# Designing a nanobody against a SoxZ-type protein, one mutation at a time

The target here is a sulphur oxidation protein, SoxZ domain-containing, from a Burkholderiales bacterium. Proteins of the SoxZ family help bacteria oxidise sulphur compounds. The structures were all modelled, and every gain, loss or neutral result below is a computational estimate, not a measurement.

Target sequence: MRTLIHGTDTLKRGVPGELRITLGHPMENGMRHDGYGNVVPRSIATRFECKLDGVLVLAADLYPAVAANPYIALWVRADGPGTLSFEWWGDWGFHHRETRAIQPT

The binder is a nanobody, a single antibody domain that binds mainly through three loops, CDR1 to CDR3. Residues are numbered straight along each chain, not by an antibody numbering scheme.

Starting nanobody: QVQLVETGGGSVQAGDSLTLSCAASERIDSDYTVGWYRQVPGKEREPVAALRLDTGSTNYADSVEGRFTISRDNAKNTMYLRMSSLKPEDTAVYYCAAGRSDVPYDEYDYWGQGTQVTVSS

Co-folded model of the target and the binder:
Amino acid sequence: MRTLIHGTDTLKRGVPGELRITLGHPMENGMRHDGYGNVVPRSIATRFECKLDGVLVLAADLYPAVAANPYIALWVRADGPGTLSFEWWGDWGFHHRETRAIQPT
Amino acid sequence: QVQLVETGGGSVQAGDSLTLSCAASERIDSDYTVGWYRQVPGKEREPVAALRLDTGSTNYADSVEGRFTISRDNAKNTMYLRMSSLKPEDTAVYYCAAGRSDVPYDEYDYWGQGTQVTVSS
Repeated sequence: MRTLIHGTDTLKRGVPGELRITLGHPMENGMRHDGYGNVVPRSIATRFECKLDGVLVLAADLYPAVAANPYIALWVRADGPGTLSFEWWGDWGFHHRETRAIQPT
Repeated sequence: QVQLVETGGGSVQAGDSLTLSCAASERIDSDYTVGWYRQVPGKEREPVAALRLDTGSTNYADSVEGRFTISRDNAKNTMYLRMSSLKPEDTAVYYCAAGRSDVPYDEYDYWGQGTQVTVSS
């Protein structure tokens, strides 16, 4: 699994709840040299978006300084059942999207 | 189980143009990214151009921006790299590759065997 998402199953109706999200991605920053002195080309995730029922909750830009397996904590308030989406973009066509149905209690 | 075969490499003079082709043995799923990578002996393989199949979005290495164009012929399961204004620094073995868009390119499933491009001054 390339993504870990925690907190979607414990949301309470109308109460901000924390989501903790980790993308499995090496975040190669373009500054590393291999054992032969060659620069390893940059390949990073560059953008993350979380939406609830298509409405943006949080957007983040990611930069070369972000370590491998980027972690994002965010807060969402949901007043009833819905669908969360989590979407990443990155260098060289990287793109990953996940959804979670939610049932706030 | 997709096989990728590059053709179109060769020797040219600086300033010339050259078009590489990458034929796939079968249709590549739309959730894949396809691309061109190049390697000079003694250096890491580096990305040159990428094309997301679901959106048609393209990316290029800074060193080739404005000179190279990646494209695809949907009917022929073939992608292309049109290279113009070639420089001696473009000399390398060029590989086409394809993988799911949700993995980094170093985890791609399919890689071609490579085609040599040599650019003389």

In the starting model, the nanobody sat along the target stretch from W92 to H96. In CDR3, S101 and D102 paired backbone to backbone with the target's H95, D102 also rested on H96, and Y105 lay against S43 and W92. CDR2 supplied A50 and N59, both touching W92, and R52, which reached G93 and H95. T33 in CDR1 hydrogen-bonded to the backbone of G93. The framework joined in too: P47 packed against P41 and W92, while G42, K43 and E44 lined the loop around D34 and N38.

## The first CDR3 residues and R52, around H95

The first candidate carried D102->S, near the start of CDR3. Computed for D102->S: tighter binding to the target. Aspartate had paired with H95 through its backbone and rested on H96, and serine did both as well. The one new contact was nearby, where the binder's P104 now touched the target's F94. Serine is smaller and uncharged, but the contacts don't show clearly why that should help. S102 was carried forward.

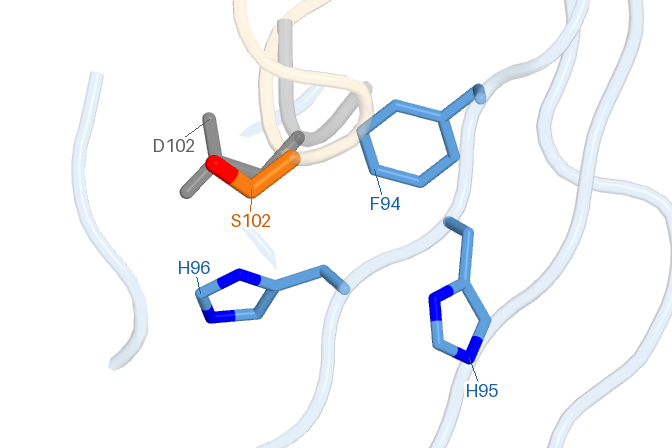
D102->S, with the old side chain in gray, the new one in orange and target residues F94, H95 and H96 in blue. Each close-up shows one of several predicted models, with close polar atoms joined by dashes; the text follows the consensus of the predictions, so the two can differ.

The next candidate changed CDR2, with R52->H. This mutation was expected to weaken binding severely. R52 had packed against the target's G93 and H95 and hydrogen-bonded to H95. With histidine, the model no longer placed the binder reliably, so there were no new contacts to compare. Histidine is shorter than arginine and less reliably charged, which may have cost it the reach to H95. R52 stayed.

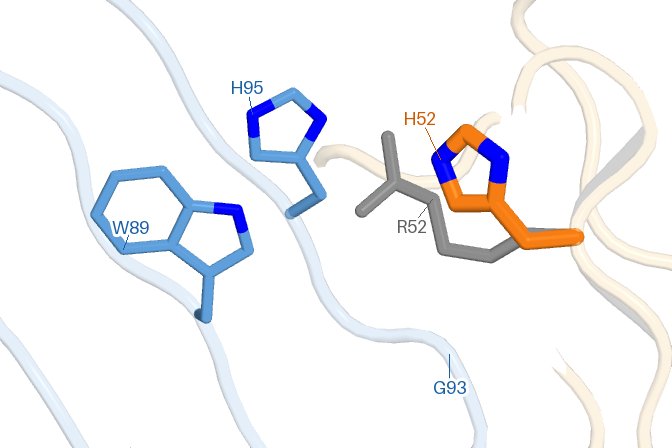
R52->H beside target residues W89, G93 and H95.

S101->L came next, at the CDR3 residue just before S102. The binder with L101 should bind the target far less avidly than the best design so far. S101 had met H95 through a backbone pairing, and the model with leucine gave no trustworthy placement. Leucine is bulkier and greasy, so it may not have fitted where a small serine did. The mutation was dropped.

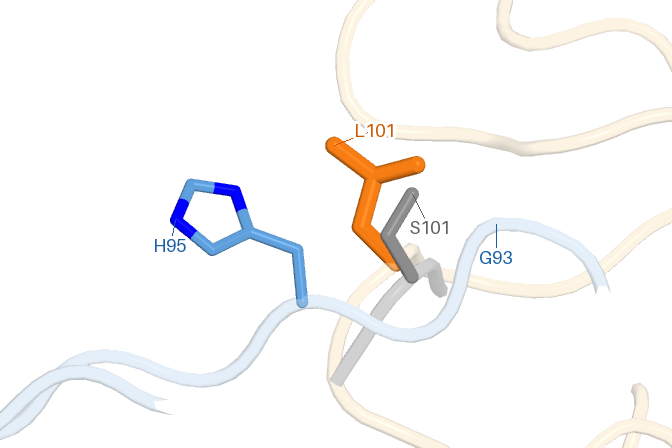
S101->L, close to target residues G93 and H95.

The same position then received asparagine, S101->N. Our model estimated that this mutation greatly diminished binding. N101 kept the backbone pairing with H95 and even packed against that residue. Elsewhere, though, T33 and N59 lost their hydrogen bonds to the backbone of G93, and R52 lost its packing there. The larger side chain may have pushed the neighbouring loops away from G93. S101 was retained.

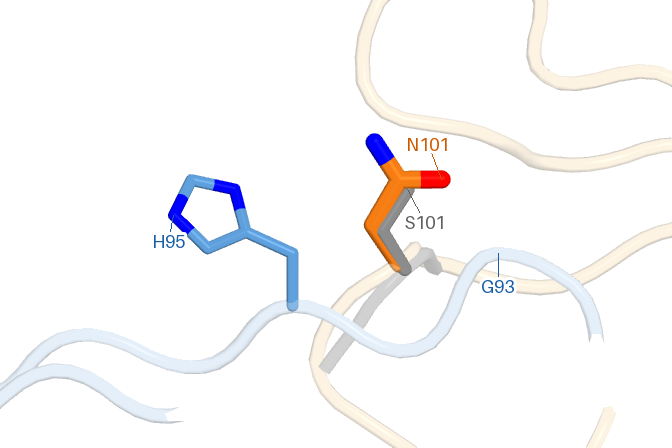
S101->N, close to target residues G93 and H95.

Another candidate put a negative charge there, S101->E. From what the model says, S101->E likely diminishes binding, and by a wide margin. Again the complex could not be placed with confidence. Leucine, asparagine and glutamate differ in charge and polarity, but all are larger than serine, so size is the simplest shared explanation. The best design so far still differed from the start only by S102.

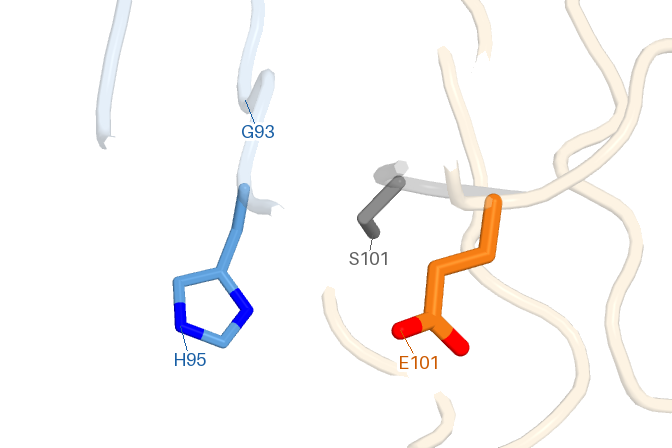
S101->E, close to target residues G93 and H95.

## CDR2 position 59, beside W92

N59->E changed a CDR2 residue lying against the target's W92. Computed for N59->E: tighter binding to the target. The asparagine had packed on W92 and hydrogen-bonded to the backbone of G93. Glutamate kept the packing, but its hydrogen bond went to the backbone of W92 instead. It also sat near the target's D91, a like charge that would normally count against it. The new hydrogen bond may have outweighed that cost. In the framework, E44 gained a contact with V40. E59 joined S102 in the best design so far.

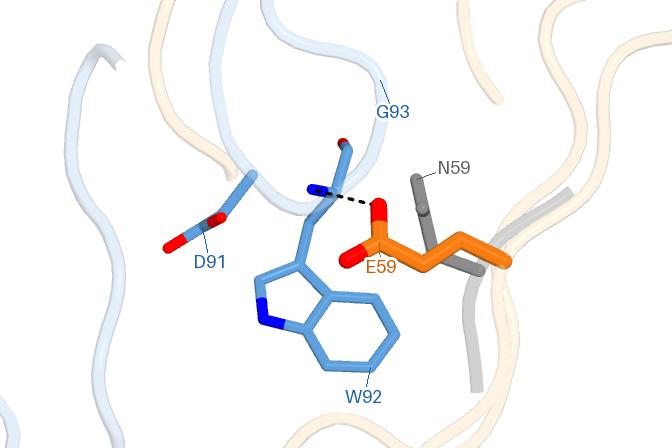
N59->E near target residues D91, W92 and G93.

## The middle of CDR3, near M1, P26 and F94

P104->A trimmed a CDR3 side chain. This mutation was expected to weaken binding. The proline had touched three target residues, M1, P26 and F94, and the alanine touched only P26. A smaller side chain leaves less greasy surface to bury, which fits the result. P104 stayed.

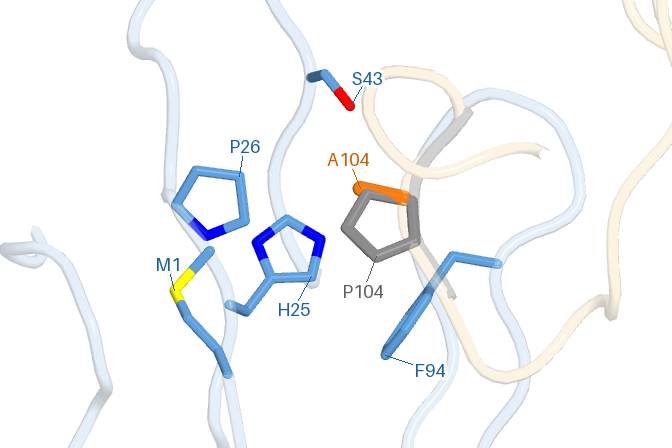
P104->A among target residues M1, H25, P26, S43 and F94.

Two residues further on, D106->N swapped a charged side chain for a neutral one of similar size. The binder with N106 should bind the target more avidly than the best design so far. Both residues only grazed the target's P26, and no other contact changed. The loss of a negative charge may matter, but the contacts themselves leave the gain unexplained. N106 was added to S102 and E59.

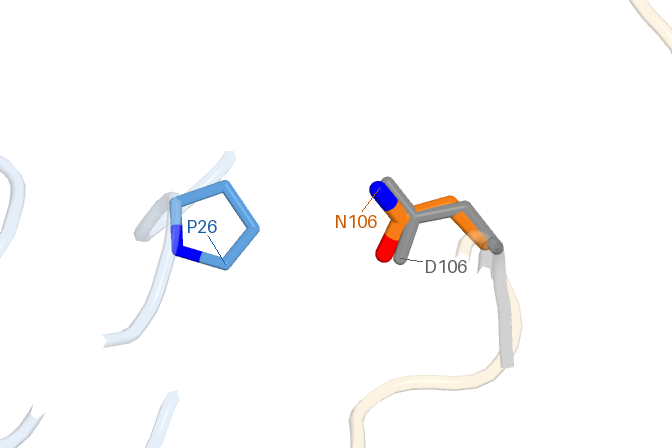
D106->N near target residue P26.

V103->G removed a side chain at the edge of the interface. Our model estimated that this mutation greatly diminished binding. Valine and glycine alike made only slight contact with F94, so the visible losses lay elsewhere: E44 no longer packed against V40, and Y108 lost its hydrogen bond to the backbone of W92. Perhaps the valine's bulk helped CDR3 hold its shape, but that is a guess. V103 was kept.

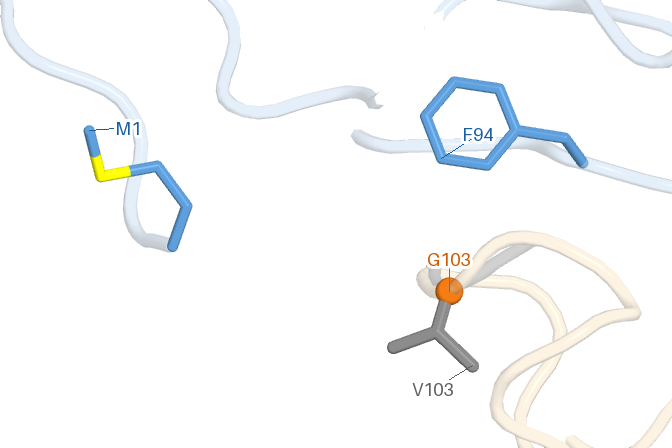
V103->G near target residues M1 and F94.

## Positions 59, 102 and 105, across W92 and H96

E59->F placed an aromatic ring in CDR2. From what the model says, E59->F likely diminishes binding, and strongly. The phenylalanine packed against W92 and G93, but it could not replace glutamate's hydrogen bond to the backbone of W92. T33 and Y108 also lost their hydrogen bonds to the target, and A50 came away from W92. The extra ring contact seems not to have paid for the lost polar ones. E59 stayed.

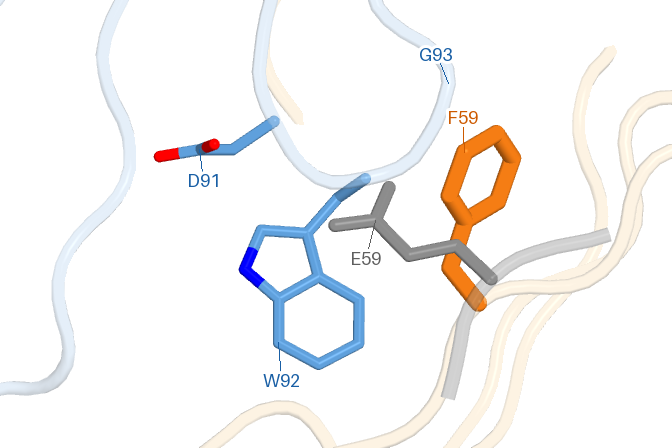
E59->F near target residues D91, W92 and G93.

S102->D brought back the starting residue at this position, now alongside E59 and N106. Computed for S102->D: weaker binding to the target. Aspartate held the backbone pairing with H95 and the packing on H96, and its backbone added a hydrogen bond to the target's R2. The contacts therefore don't account for the loss, though it agrees with the gain seen when serine first replaced aspartate. S102 remained.

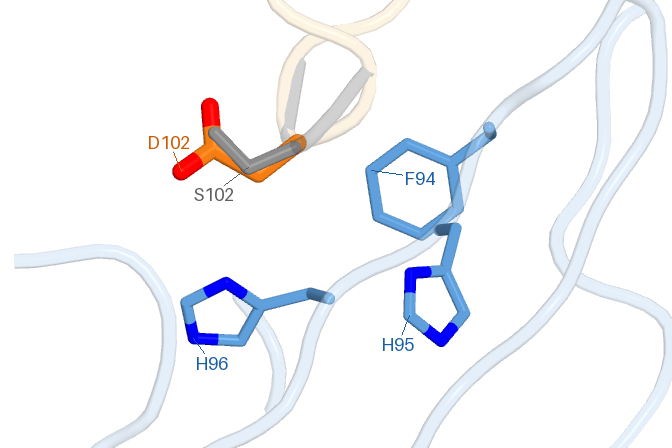
S102->D near target residues F94, H95 and H96.

E59->L tested a greasy side chain without a ring. This mutation was expected to weaken binding by a large margin. Leucine still packed on W92, and A61 gained a contact there, but the hydrogen bond from position 59 was gone, as were those of T33 and Y108. As with phenylalanine, a nonpolar side chain could not supply the missing hydrogen bond. E59 was kept.

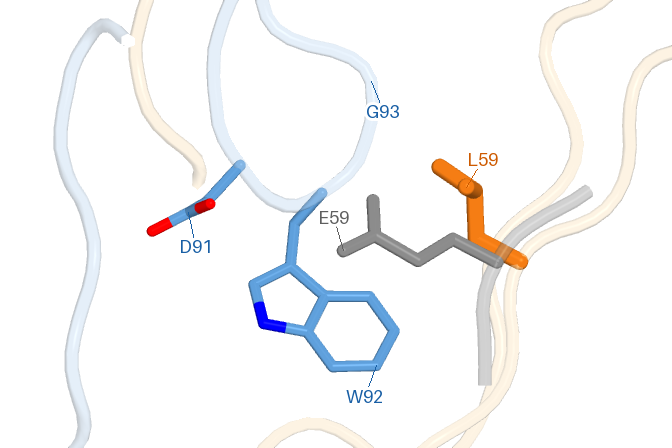
E59->L near target residues D91, W92 and G93.

Y105->H changed the CDR3 tyrosine lying against S43 and W92. The binder with H105 should bind the target far less avidly than the best design so far. Histidine gained a hydrogen bond to S43 and still touched W92, while E59 moved into contact with D91. Histidine's smaller ring offers less surface to W92 than tyrosine's, and the closer approach of two negative side chains may have added to the cost. Y105 stayed.

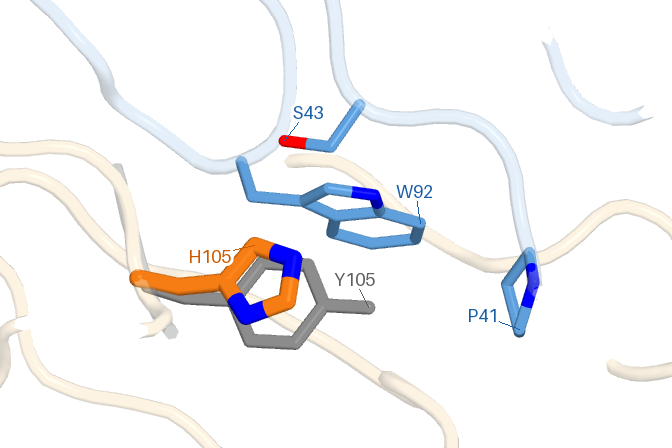
Y105->H near target residues P41, S43 and W92.

## R52 and S102, between G93 and H96

R52->N gave CDR2 a shorter, neutral side chain. Our model estimated that this mutation diminished binding. Asparagine hydrogen-bonded to the backbone of G93, but arginine's packing on G93 and H95 and its hydrogen bond to H95 disappeared. A short side chain probably couldn't cover the same ground. R52 was retained.

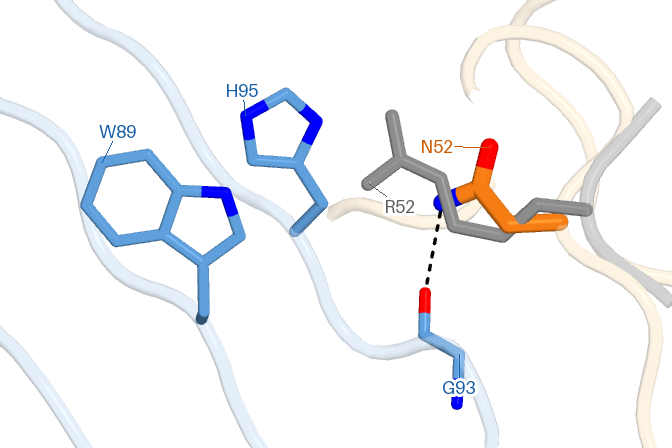
R52->N near target residues W89, G93 and H95.

S102->L put a bulky, greasy residue against H96. From what the model says, S102->L likely diminishes binding, again by a wide margin. The leucine kept the pairing with H95 and the packing on H96, and its backbone even gained a hydrogen bond to H96. Its size and lack of polarity may suit this spot poorly, but the listed contacts don't show the harm. S102 stayed.

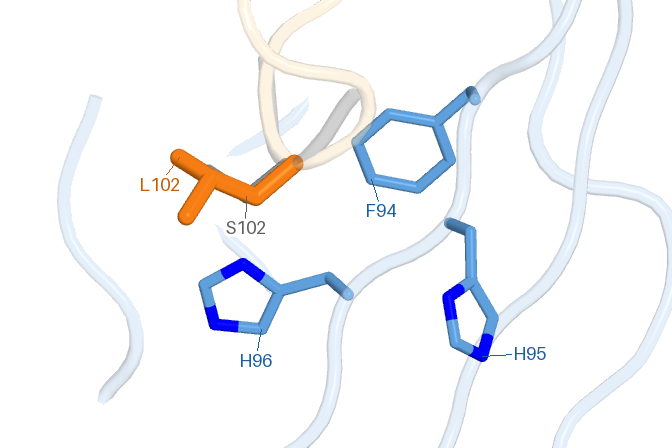
S102->L near target residues F94, H95 and H96.

R52->Y offered a large aromatic side chain in place of arginine. Computed for R52->Y: much weaker binding to the target. The tyrosine packed on W92 and G93, but contact with H95 was lost and the whole binder shifted. T33 lost its hydrogen bond to G93, and G42 lost its own to N38. Tyrosine has size but no positive charge, and it didn't take over arginine's role at H95. R52 was kept.

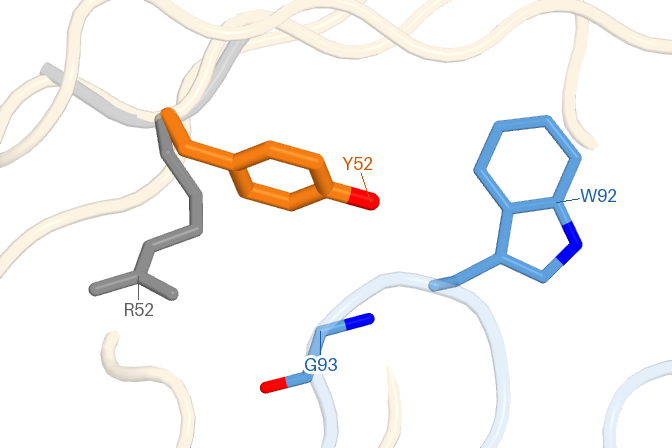
R52->Y near target residues W92 and G93, with the old binder laid onto the new pose.

## The finished design

The best design overall carried D102->S, N59->E and D106->N, and was predicted to bind far better than the starting nanobody.

Final nanobody: QVQLVETGGGSVQAGDSLTLSCAASERIDSDYTVGWYRQVPGKEREPVAALRLDTGSTEYADSVEGRFTISRDNAKNTMYLRMSSLKPEDTAVYYCAAGRSSVPYNEYDYWGQGTQVTVSS

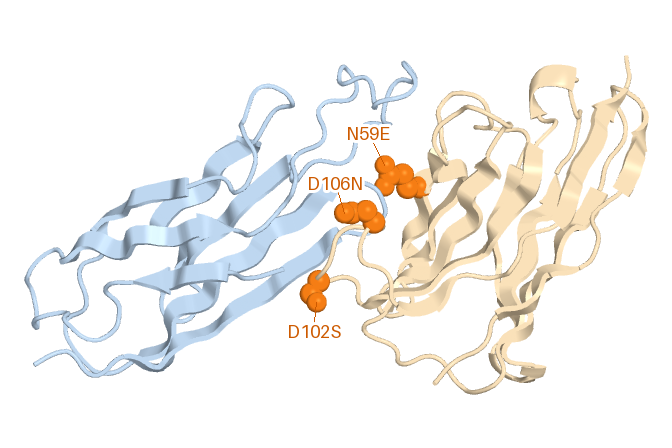
The whole final complex, with the target in pale blue, the binder in pale orange and the changed side chains as orange spheres.

## What this target wants from a binder

The predictions favor a binder that holds the target's W92 to H96 stretch with a few specific residues. Position 101 should stay a small serine, since all three larger replacements fared far worse. Position 102 also favors serine: aspartate and leucine both did worse, although the contacts don't say why.

Position 52 wants arginine, long and positively charged, reaching G93 and H95. Histidine, asparagine and tyrosine all fell short. Position 59 wants a polar side chain that can hydrogen-bond beside W92. Glutamate was preferred to asparagine despite D91 nearby, while greasy replacements failed even though they touched W92.

In the rest of CDR3, keep Y105 against W92, P104 against M1, P26 and F94, and V103 for reasons that remain uncertain. Asparagine at 106 is favored, again without a clear cause in the contacts. Above all, avoid judging a mutation by its own new contact: several candidates gained one and were still predicted to bind worse, often as hydrogen bonds elsewhere fell away.